# Shaping a minibinder against a plant prolyl isomerase

A lone tryptophan, the largest side chain at the binding site, sat on a strand of the target, a peptidyl-prolyl cis-trans isomerase from Streptophytina. The binder was a helical protein of 77 residues. All structures and effects described here came from computation, and none was measured experimentally.

Target sequence: MGKDKEAKGKGKQAGSGSDASASKGKGKAEKGDGLGTCTCVKARHILCEKQGKINEAYKKLEDGWLSNGDKVPPAEFAKIAQEYSECPSGKKGGDSGWFPRGNMAGPFQEVAFSTAVGATSAPFKSTNGYHIILCEGRKN

Starting binder: SEIRRVRRRLENWIFRFMLIQSRPGMAEDRREALRETRRLIRELRRLLRHAGDEDDRAFLRDAERDKRYFERIVAAQ

A model of the two together, with the target as the first chain:
């Protein structure tokens, strides 16, 4: 298991992020801000060094909401972040506040800017560890 | 390797600072992240005197730029 998924894996090389193609659905459904790419997002997140720990957090989000097709309420996401996240923001429920495109890098930015408002991402890896993101808002 | 371990820890502390850089009530957490960033930069600089490649040295330059940015934020709080 471990190898980043079997090989469907074409996009795995140094370009990295290829499975997080930044263009996937990113500009959709902005709240009246136009059809273009949004420039800022508001997010909560969970960061864990080990995959098993982020998967445990994700399972709680699945069991409570995502497996039923429900959105995770931000307050409930915040509780899981307080329990699981190894980032200092976990003390505040993983709340990163608003940040502009370009402020973060790599897969974290790609996922944050491609996650619809109210949606929770699946776990994903970056050079900083494993993450889950809940998008709370998007704007230009 | 020790360079890889230090780089990973440094990336993690830089990332953590970025996520709390403007959050109210986290001034001490920002100071801690800056202290760790400084410590790891000193360690990496020492390791790269005797080892490492140009990618490692570019990483160090970028980390030093981030540290200077963090210093401005902490000084202003």
């Amino acid at each position: 298991m471990g190898k980043d998924k079997e090989a469907k894996g074409k996009g795995k090389q140094a370009g990295s992020g290829s499975d997080a193609s930044a263009s996937k659905g990113k500009g959709k459904a902005e709240k009246g801000d136009g059809l273009g790419t949004c420039t800022c997002v508001k997010a909560r997140h969970i960061l864990c060094e080990k995959q098993g720990k982020i998967n445990e957090a994700y399972k709680k989000l699945e069991d409570g909401w995502l497996s039923n097709g429900d959105k995770v309420p931000p307050a409930e996401f915040a509780k899981i972040a307080q329990e699981y996240s190894e980032c200092p923001s976990g003390k505040k429920g993983g709340d990163s506040g608003w940040f502009p495109r370009g402020n973060m890098a790599g897969p974290f930015q790609e996922v944050a800017f491609s996650t619809a408002v109210g949606a929770t991402s699946a776990p994903f890896k970056s050079t900083n560890g494993y993450h889950i993101i809940l998008c709370e808002g998007r704007k230009n | 390797s020790e360079i890889r371990r230090v780089r990973r820890r440094l990336e993690n502390w830089i990332f953590r600072f970025m996520l709390i850089q403007s959050r109210p009530g986290m001034a001490e957490d920002r100071r801690e992240a800056l202290r760790e960033t400084r410590r790891l930069i000193r360690e990496l600089r020492r390791l790269l005197r005797h080892a490492g490649d140009e990618d490692d040295r570019a990483f160090l330059r970028d980390a030093e730029r981030d540290k200077r940015y963090f210093e401005r934020i902490v000084a202003a709080q």

At the start, Phe15 and Leu19 on the binder's first helix lay against a largely nonpolar patch that included the target's Met104, Phe108 and His131. Each round was built on and compared with the best design so far, called the baseline.

## Round 1

The binder received arginine in place of Glu11, which grazed the target's Thr127 and Asn128, and glutamate in place of Asp62, a third-helix residue with no lasting target contact. The pair ranked higher and became the baseline.

Arg11 rested against the target's Asn128, while Glu62 remained unengaged. The binder shifted, bringing its Arg8 onto the target's Glu49, its Trp13 onto Pro88 and its Asn12 into a hydrogen bond with the Glu86 backbone, although some other contacts were lost. This new seating may explain the gain, but neither replacement was tested alone.

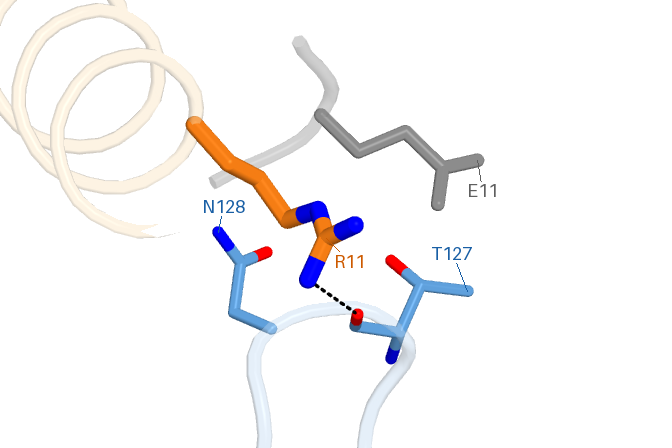
Arginine in place of Glu11 is shown near the target's Thr127 and Asn128, with the old side chain gray, the new one orange and target residues blue. Here and below, any dashes link polar atoms that lie close in one sampled model; only those that persist from model to model count as bonds in the text.

## Round 2

Glutamate went in place of Arg8, a first-helix residue that formed a salt bridge with the target's Glu49. The replacement was computed to be strongly unfavorable, and no reliable binding arrangement emerged. Reversing the charge probably turned an attraction into a repulsion.

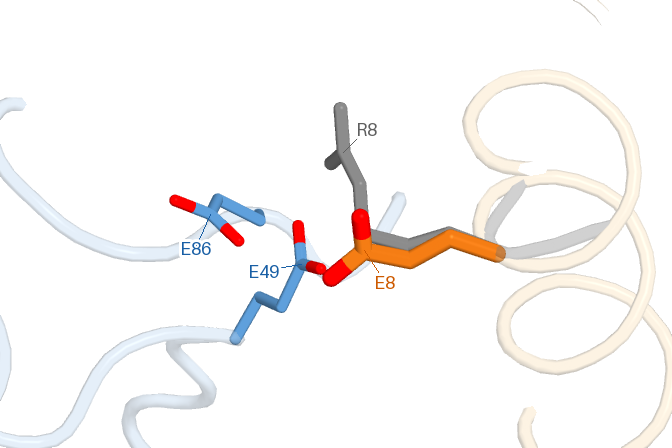
Glutamate in place of Arg8 is shown with the target's Glu49 and Glu86.

## Round 3

This round put tyrosine in place of Leu19 and valine in place of Arg23. The leucine nestled among the target's Ser96, Phe99, Met104 and Phe108, while the arginine, in a loop, touched Gly97 and hydrogen-bonded to the Ser96 backbone.

The variant ranked far lower and could not be placed with confidence. Tyrosine may have been too large and polar for the leucine's niche, and valine's side chain cannot hydrogen-bond, so either could have been responsible.

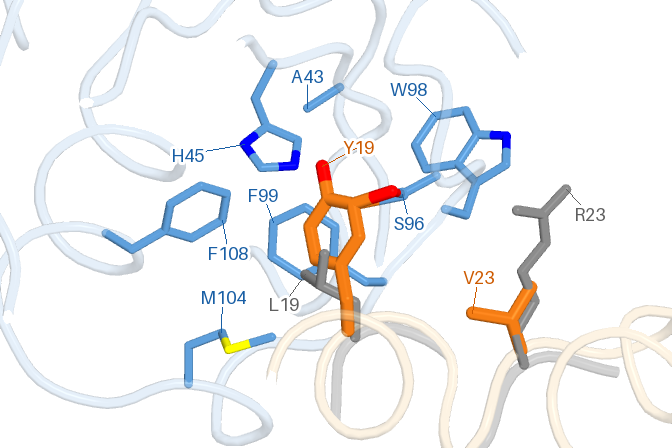
Tyrosine in place of Leu19 and valine in place of Arg23 appear with target residues including Ser96, Trp98, Phe99, Met104 and Phe108.

## Round 4

The first helix took phenylalanine in place of Trp13, which lay on the target's Pro88, and tyrosine in place of Ile20, which brushed Ser96. Together they were computed to be highly unfavorable, leaving the binder's position uncertain. A smaller ring may have covered the proline less well, or tyrosine may have crowded the target's strand.

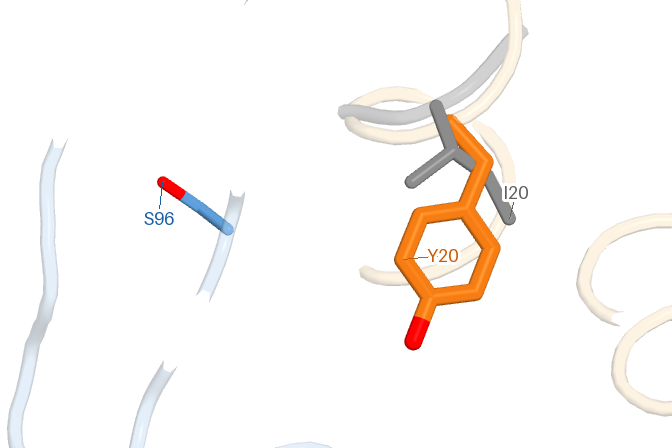
Tyrosine in place of Ile20 is shown beside the target's Ser96.

## Round 5

Arginine was tried in place of Phe15, whose ring sat among the target's His45, Met104, Phe108, Asn128 and His131. The design ranked far lower, with no dependable model of the complex. This pocket probably suited a flat, nonpolar ring and offered little compensation for burying a charge.

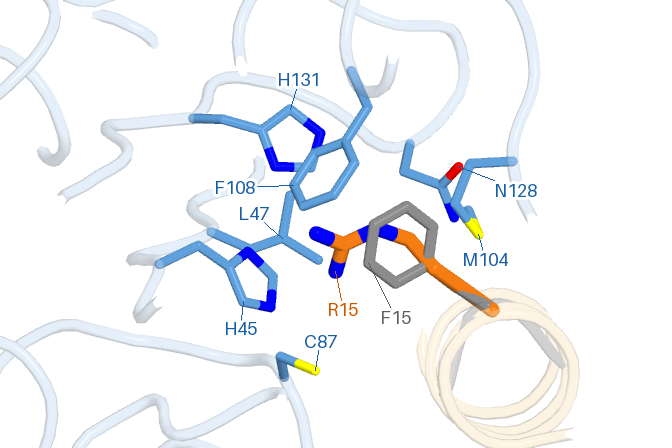
Arginine in place of Phe15 appears among target residues including His45, Met104, Phe108 and His131.

## Round 6

The binder's loop received serine in place of Arg23, which touched the target's Gly97 and hydrogen-bonded to the backbone of Ser96. This design ranked far higher and became the baseline.

Ser23 hydrogen-bonded to the target's backbone at both Ser96 and Trp98. The binder shifted, settling its Ile20 and Met26 against Ser96, while its Met18 left the target's Met104. A short side chain with a hydroxyl group probably let the loop fit closely along the strand, without the cost of immobilizing a long, flexible arginine.

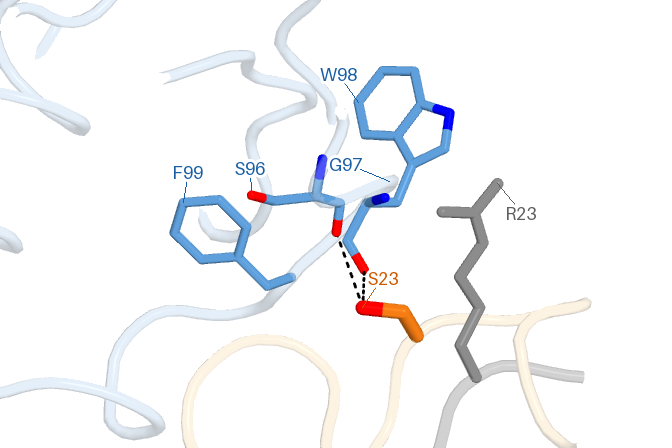
Serine in place of Arg23 is shown with the target's Ser96, Gly97, Trp98 and Phe99.

## Round 7

Arginine went in place of Glu62, which had no persistent partner on the target. The ranking was essentially unchanged, and the baseline was kept. Arginine found no partner either, which probably explains why charge mattered so little here.

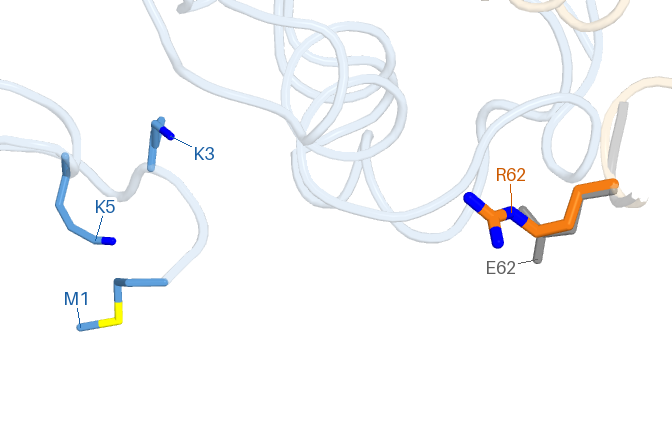
Arginine in place of Glu62 appears with the target's Met1, Lys3 and Lys5.

## Round 8

The binder took tryptophan in place of Arg11, which leaned on the target's Asn128. The replacement was computed to be unfavorable and was dropped.

Tryptophan touched the target's Ala7, Lys8, Thr127 and Asn128, and the binder's Arg8 and Gln21 gained hydrogen bonds to the target's backbone. These contacts did not explain the decline, a reminder that a more extensive interface need not rank higher.

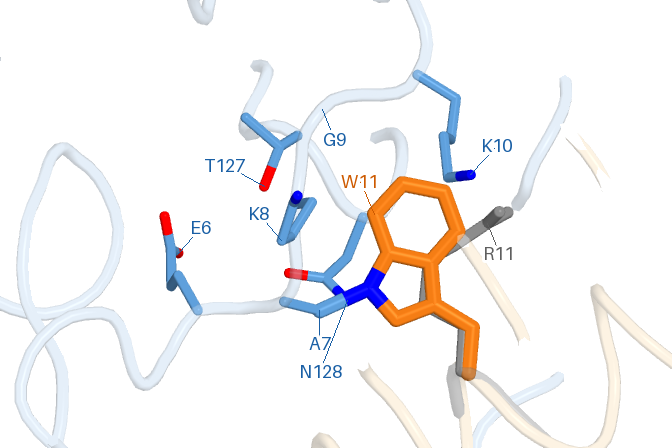
Tryptophan in place of Arg11 is shown with target residues including Ala7, Lys8, Thr127 and Asn128.

## Round 9

Glutamine was put in place of Asp66, a third-helix residue without a stable target contact. The design ranked about level with the baseline and was not adopted. Although the binder shifted, glutamine also stayed unengaged, suggesting that the negative charge was dispensable.

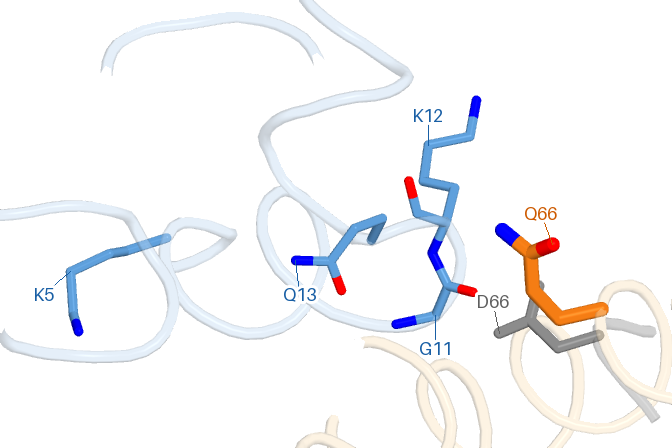
Glutamine in place of Asp66 appears with the target's Lys5, Gly11, Lys12 and Gln13.

## Round 10

Threonine was tried in place of Arg11, the neighbor of the target's Asn128. The effect was computed to be roughly neutral, and arginine stayed. Threonine only skimmed Asn128, so neither arginine's reach nor its charge seemed essential.

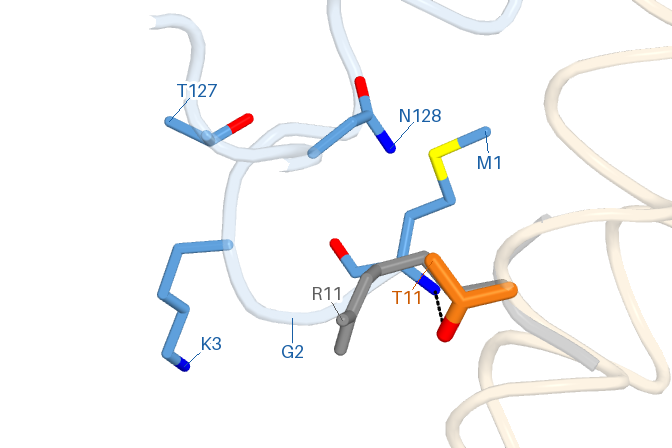
Threonine in place of Arg11 is shown with target residues including Thr127 and Asn128.

## Round 11

This round combined glutamate in place of Leu19, which lay against the target's Phe99, Met104 and Phe108, with phenylalanine in place of Asp29, a second-helix residue salt-bridged to the target's Lys92. The combination ranked far lower and yielded no trustworthy placement. Putting a charge in a nonpolar niche and removing a salt bridge were both plausible causes.

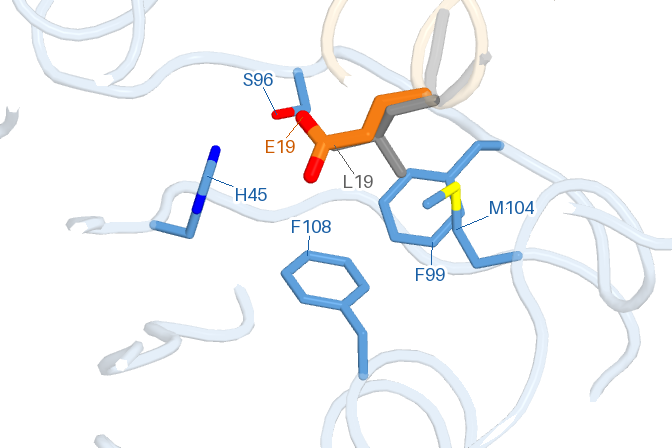
Glutamate in place of Leu19 appears among the target's His45, Ser96, Phe99, Met104 and Phe108.

## Round 12

Glutamine went in place of Asp29, the salt-bridge partner of the target's Lys92. The variant ranked lower. Glutamine made only glancing contact with that lysine, and although the binder's Arg16 no longer sat near the lysine's like charge, any relief apparently failed to offset the lost attraction.

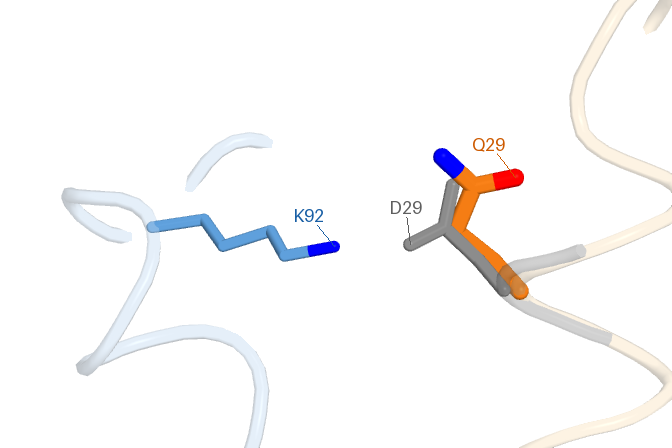
Glutamine in place of Asp29 is shown beside the target's Lys92.

## Round 13

The binder received valine in place of Trp13, which covered the target's Pro88, and isoleucine in place of Leu19, which contacted Ser96, Phe99, Met104 and Phe108. The pair was computed to be strongly unfavorable.

The binder adopted a different orientation, with Val13 making no lasting contact. Ile19 reached the target's His45 and Cys87 but lost Phe99, along with the hydrogen bond from its own backbone to Asn103. Losing the broad ring could have been responsible, as could isoleucine's branching close to the helix backbone.

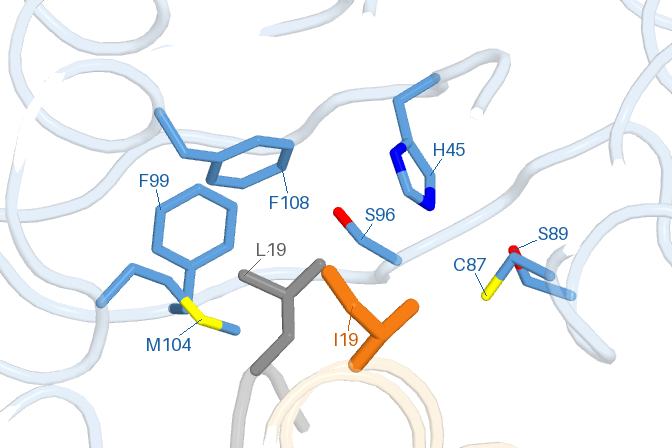
Isoleucine in place of Leu19 appears with target residues including His45, Cys87, Phe99, Met104 and Phe108.

## Round 14

Aspartate was put in place of Phe15, which occupied the pocket lined by the target's His45, Met104, Phe108 and His131. The design ranked far lower.

Aspartate made only a hydrogen bond to the target's Asn128, and the binder shifted, breaking the bond between its Ser23 and the Ser96 backbone. Since both charges fared poorly here, loss of the nonpolar ring was the likely common cause.

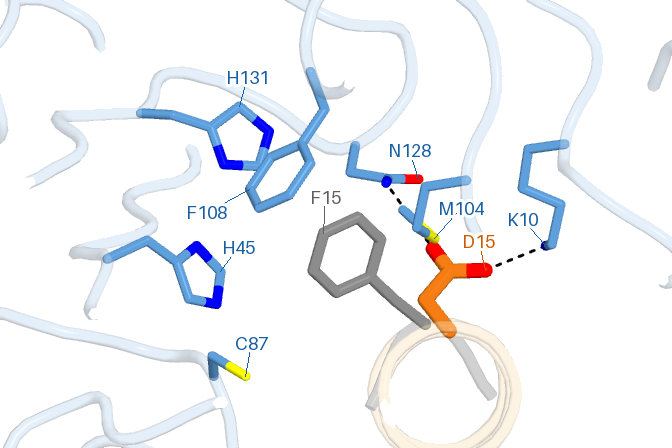
Aspartate in place of Phe15 is shown with target residues including His45, Phe108, Asn128 and His131.

## Round 15

Glutamine went in place of Ile20, which rested on the target's Ser96, and histidine in place of Gln21, a loop residue against the target's Asn103. The replacements were computed to be unfavorable.

Both positions kept their partners as the binder shifted. Gln20 gained a hydrogen bond to the backbone of the target's Asp95, while the binder's Arg16 lost its own. That exchange did not clearly account for the decline.

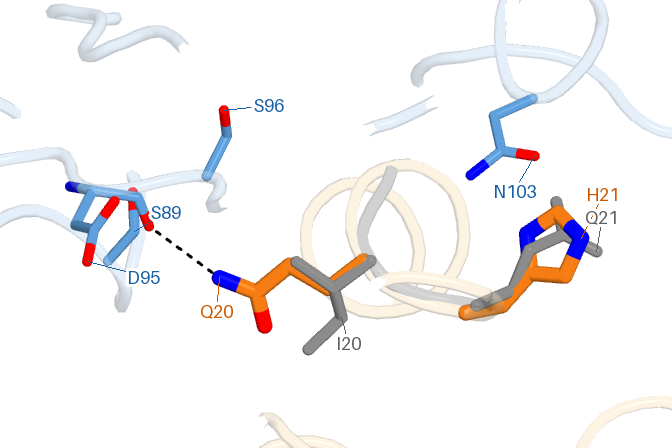
Glutamine in place of Ile20 and histidine in place of Gln21 appear with the target's Ser89, Asp95, Ser96 and Asn103.

## Round 16

The binder took lysine in place of Glu32, a second-helix residue salt-bridged to the target's Lys91, and proline in place of the unengaged Asp66. This variant ranked far lower.

It sat differently on the target, with Lys32 lacking a steady partner and Pro66 touching the target's Met1. The lost salt bridge may have been costly, and proline, which lacks a backbone amide hydrogen, may have disturbed the third helix.

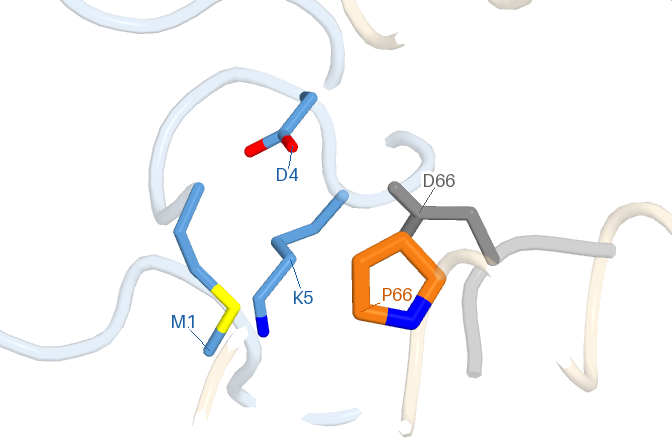
Proline in place of Asp66 is shown with the target's Met1, Asp4 and Lys5.

## Round 17

This round paired tyrosine in place of Arg11, which touched the target's Asn128, with lysine in place of Asp66, which had no regular partner. The ranking hardly moved, and the baseline stood.

In a shifted complex, Tyr11 hydrogen-bonded to the target's Thr127 and Lys10 backbone and also touched Met1, Gly9 and Asn128. Lys66 lay against the like-charged Lys12 of the target. Gains and penalties may have cancelled, or contacts with the target's N-terminal stretch may have counted for little.

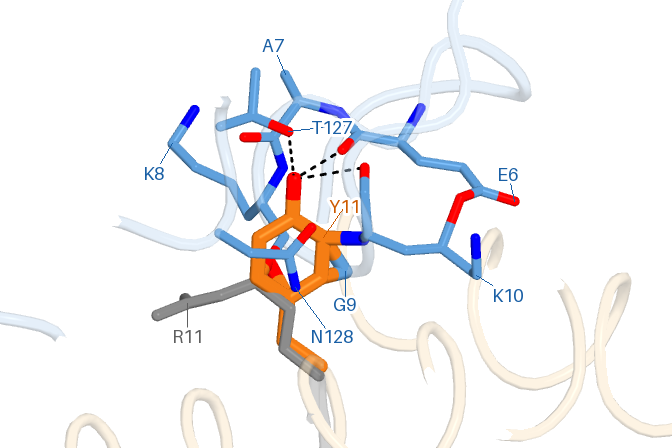
Tyrosine in place of Arg11 appears with target residues including Gly9, Lys10, Thr127 and Asn128.

## What the predictions favored

The best design came from round 6 and ranked far higher than the start. It carried arginine in place of Glu11, serine in place of Arg23 and glutamate in place of Asp62.

Final binder: SEIRRVRRRLRNWIFRFMLIQSSPGMAEDRREALRETRRLIRELRRLLRHAGDEDDRAFLREAERDKRYFERIVAAQ

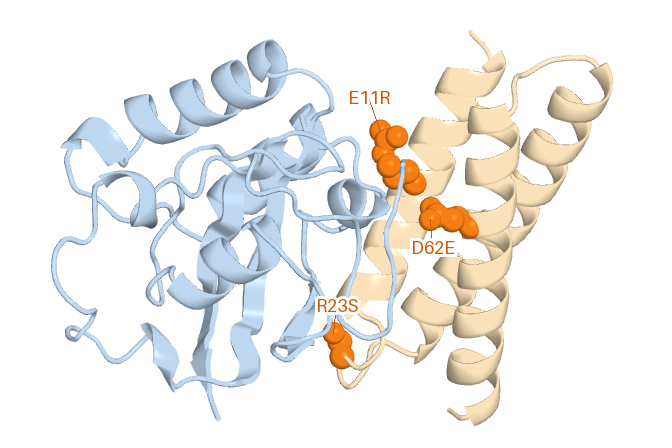
The whole final complex is shown with the target pale blue, the binder pale orange and side chains that differ from the start as orange spheres.

The predictions favored a nonpolar center, with the binder's Phe15 and Leu19 against the target's Met104 and Phe108, and a small hydrogen-bonding serine at binder position 23 beside the backbone of Ser96 and Trp98. Around these they favored complementary charges: the binder's Arg8 for Glu49, its Asp29 for Lys92 and probably its Glu32 for Lys91. The binder's Trp13 on Pro88 and Ile20 on Ser96 also appeared worth keeping, although they, like Leu19 and Glu32, were changed only in paired replacements.

Binder positions 11, 62 and 66 were more tolerant, apart from tryptophan at 11 and possibly proline at 66, and reaching for the target's N-terminal stretch brought no computed benefit. Above all, the predictions argued against putting charges in the nonpolar center or breaking the salt bridges around it.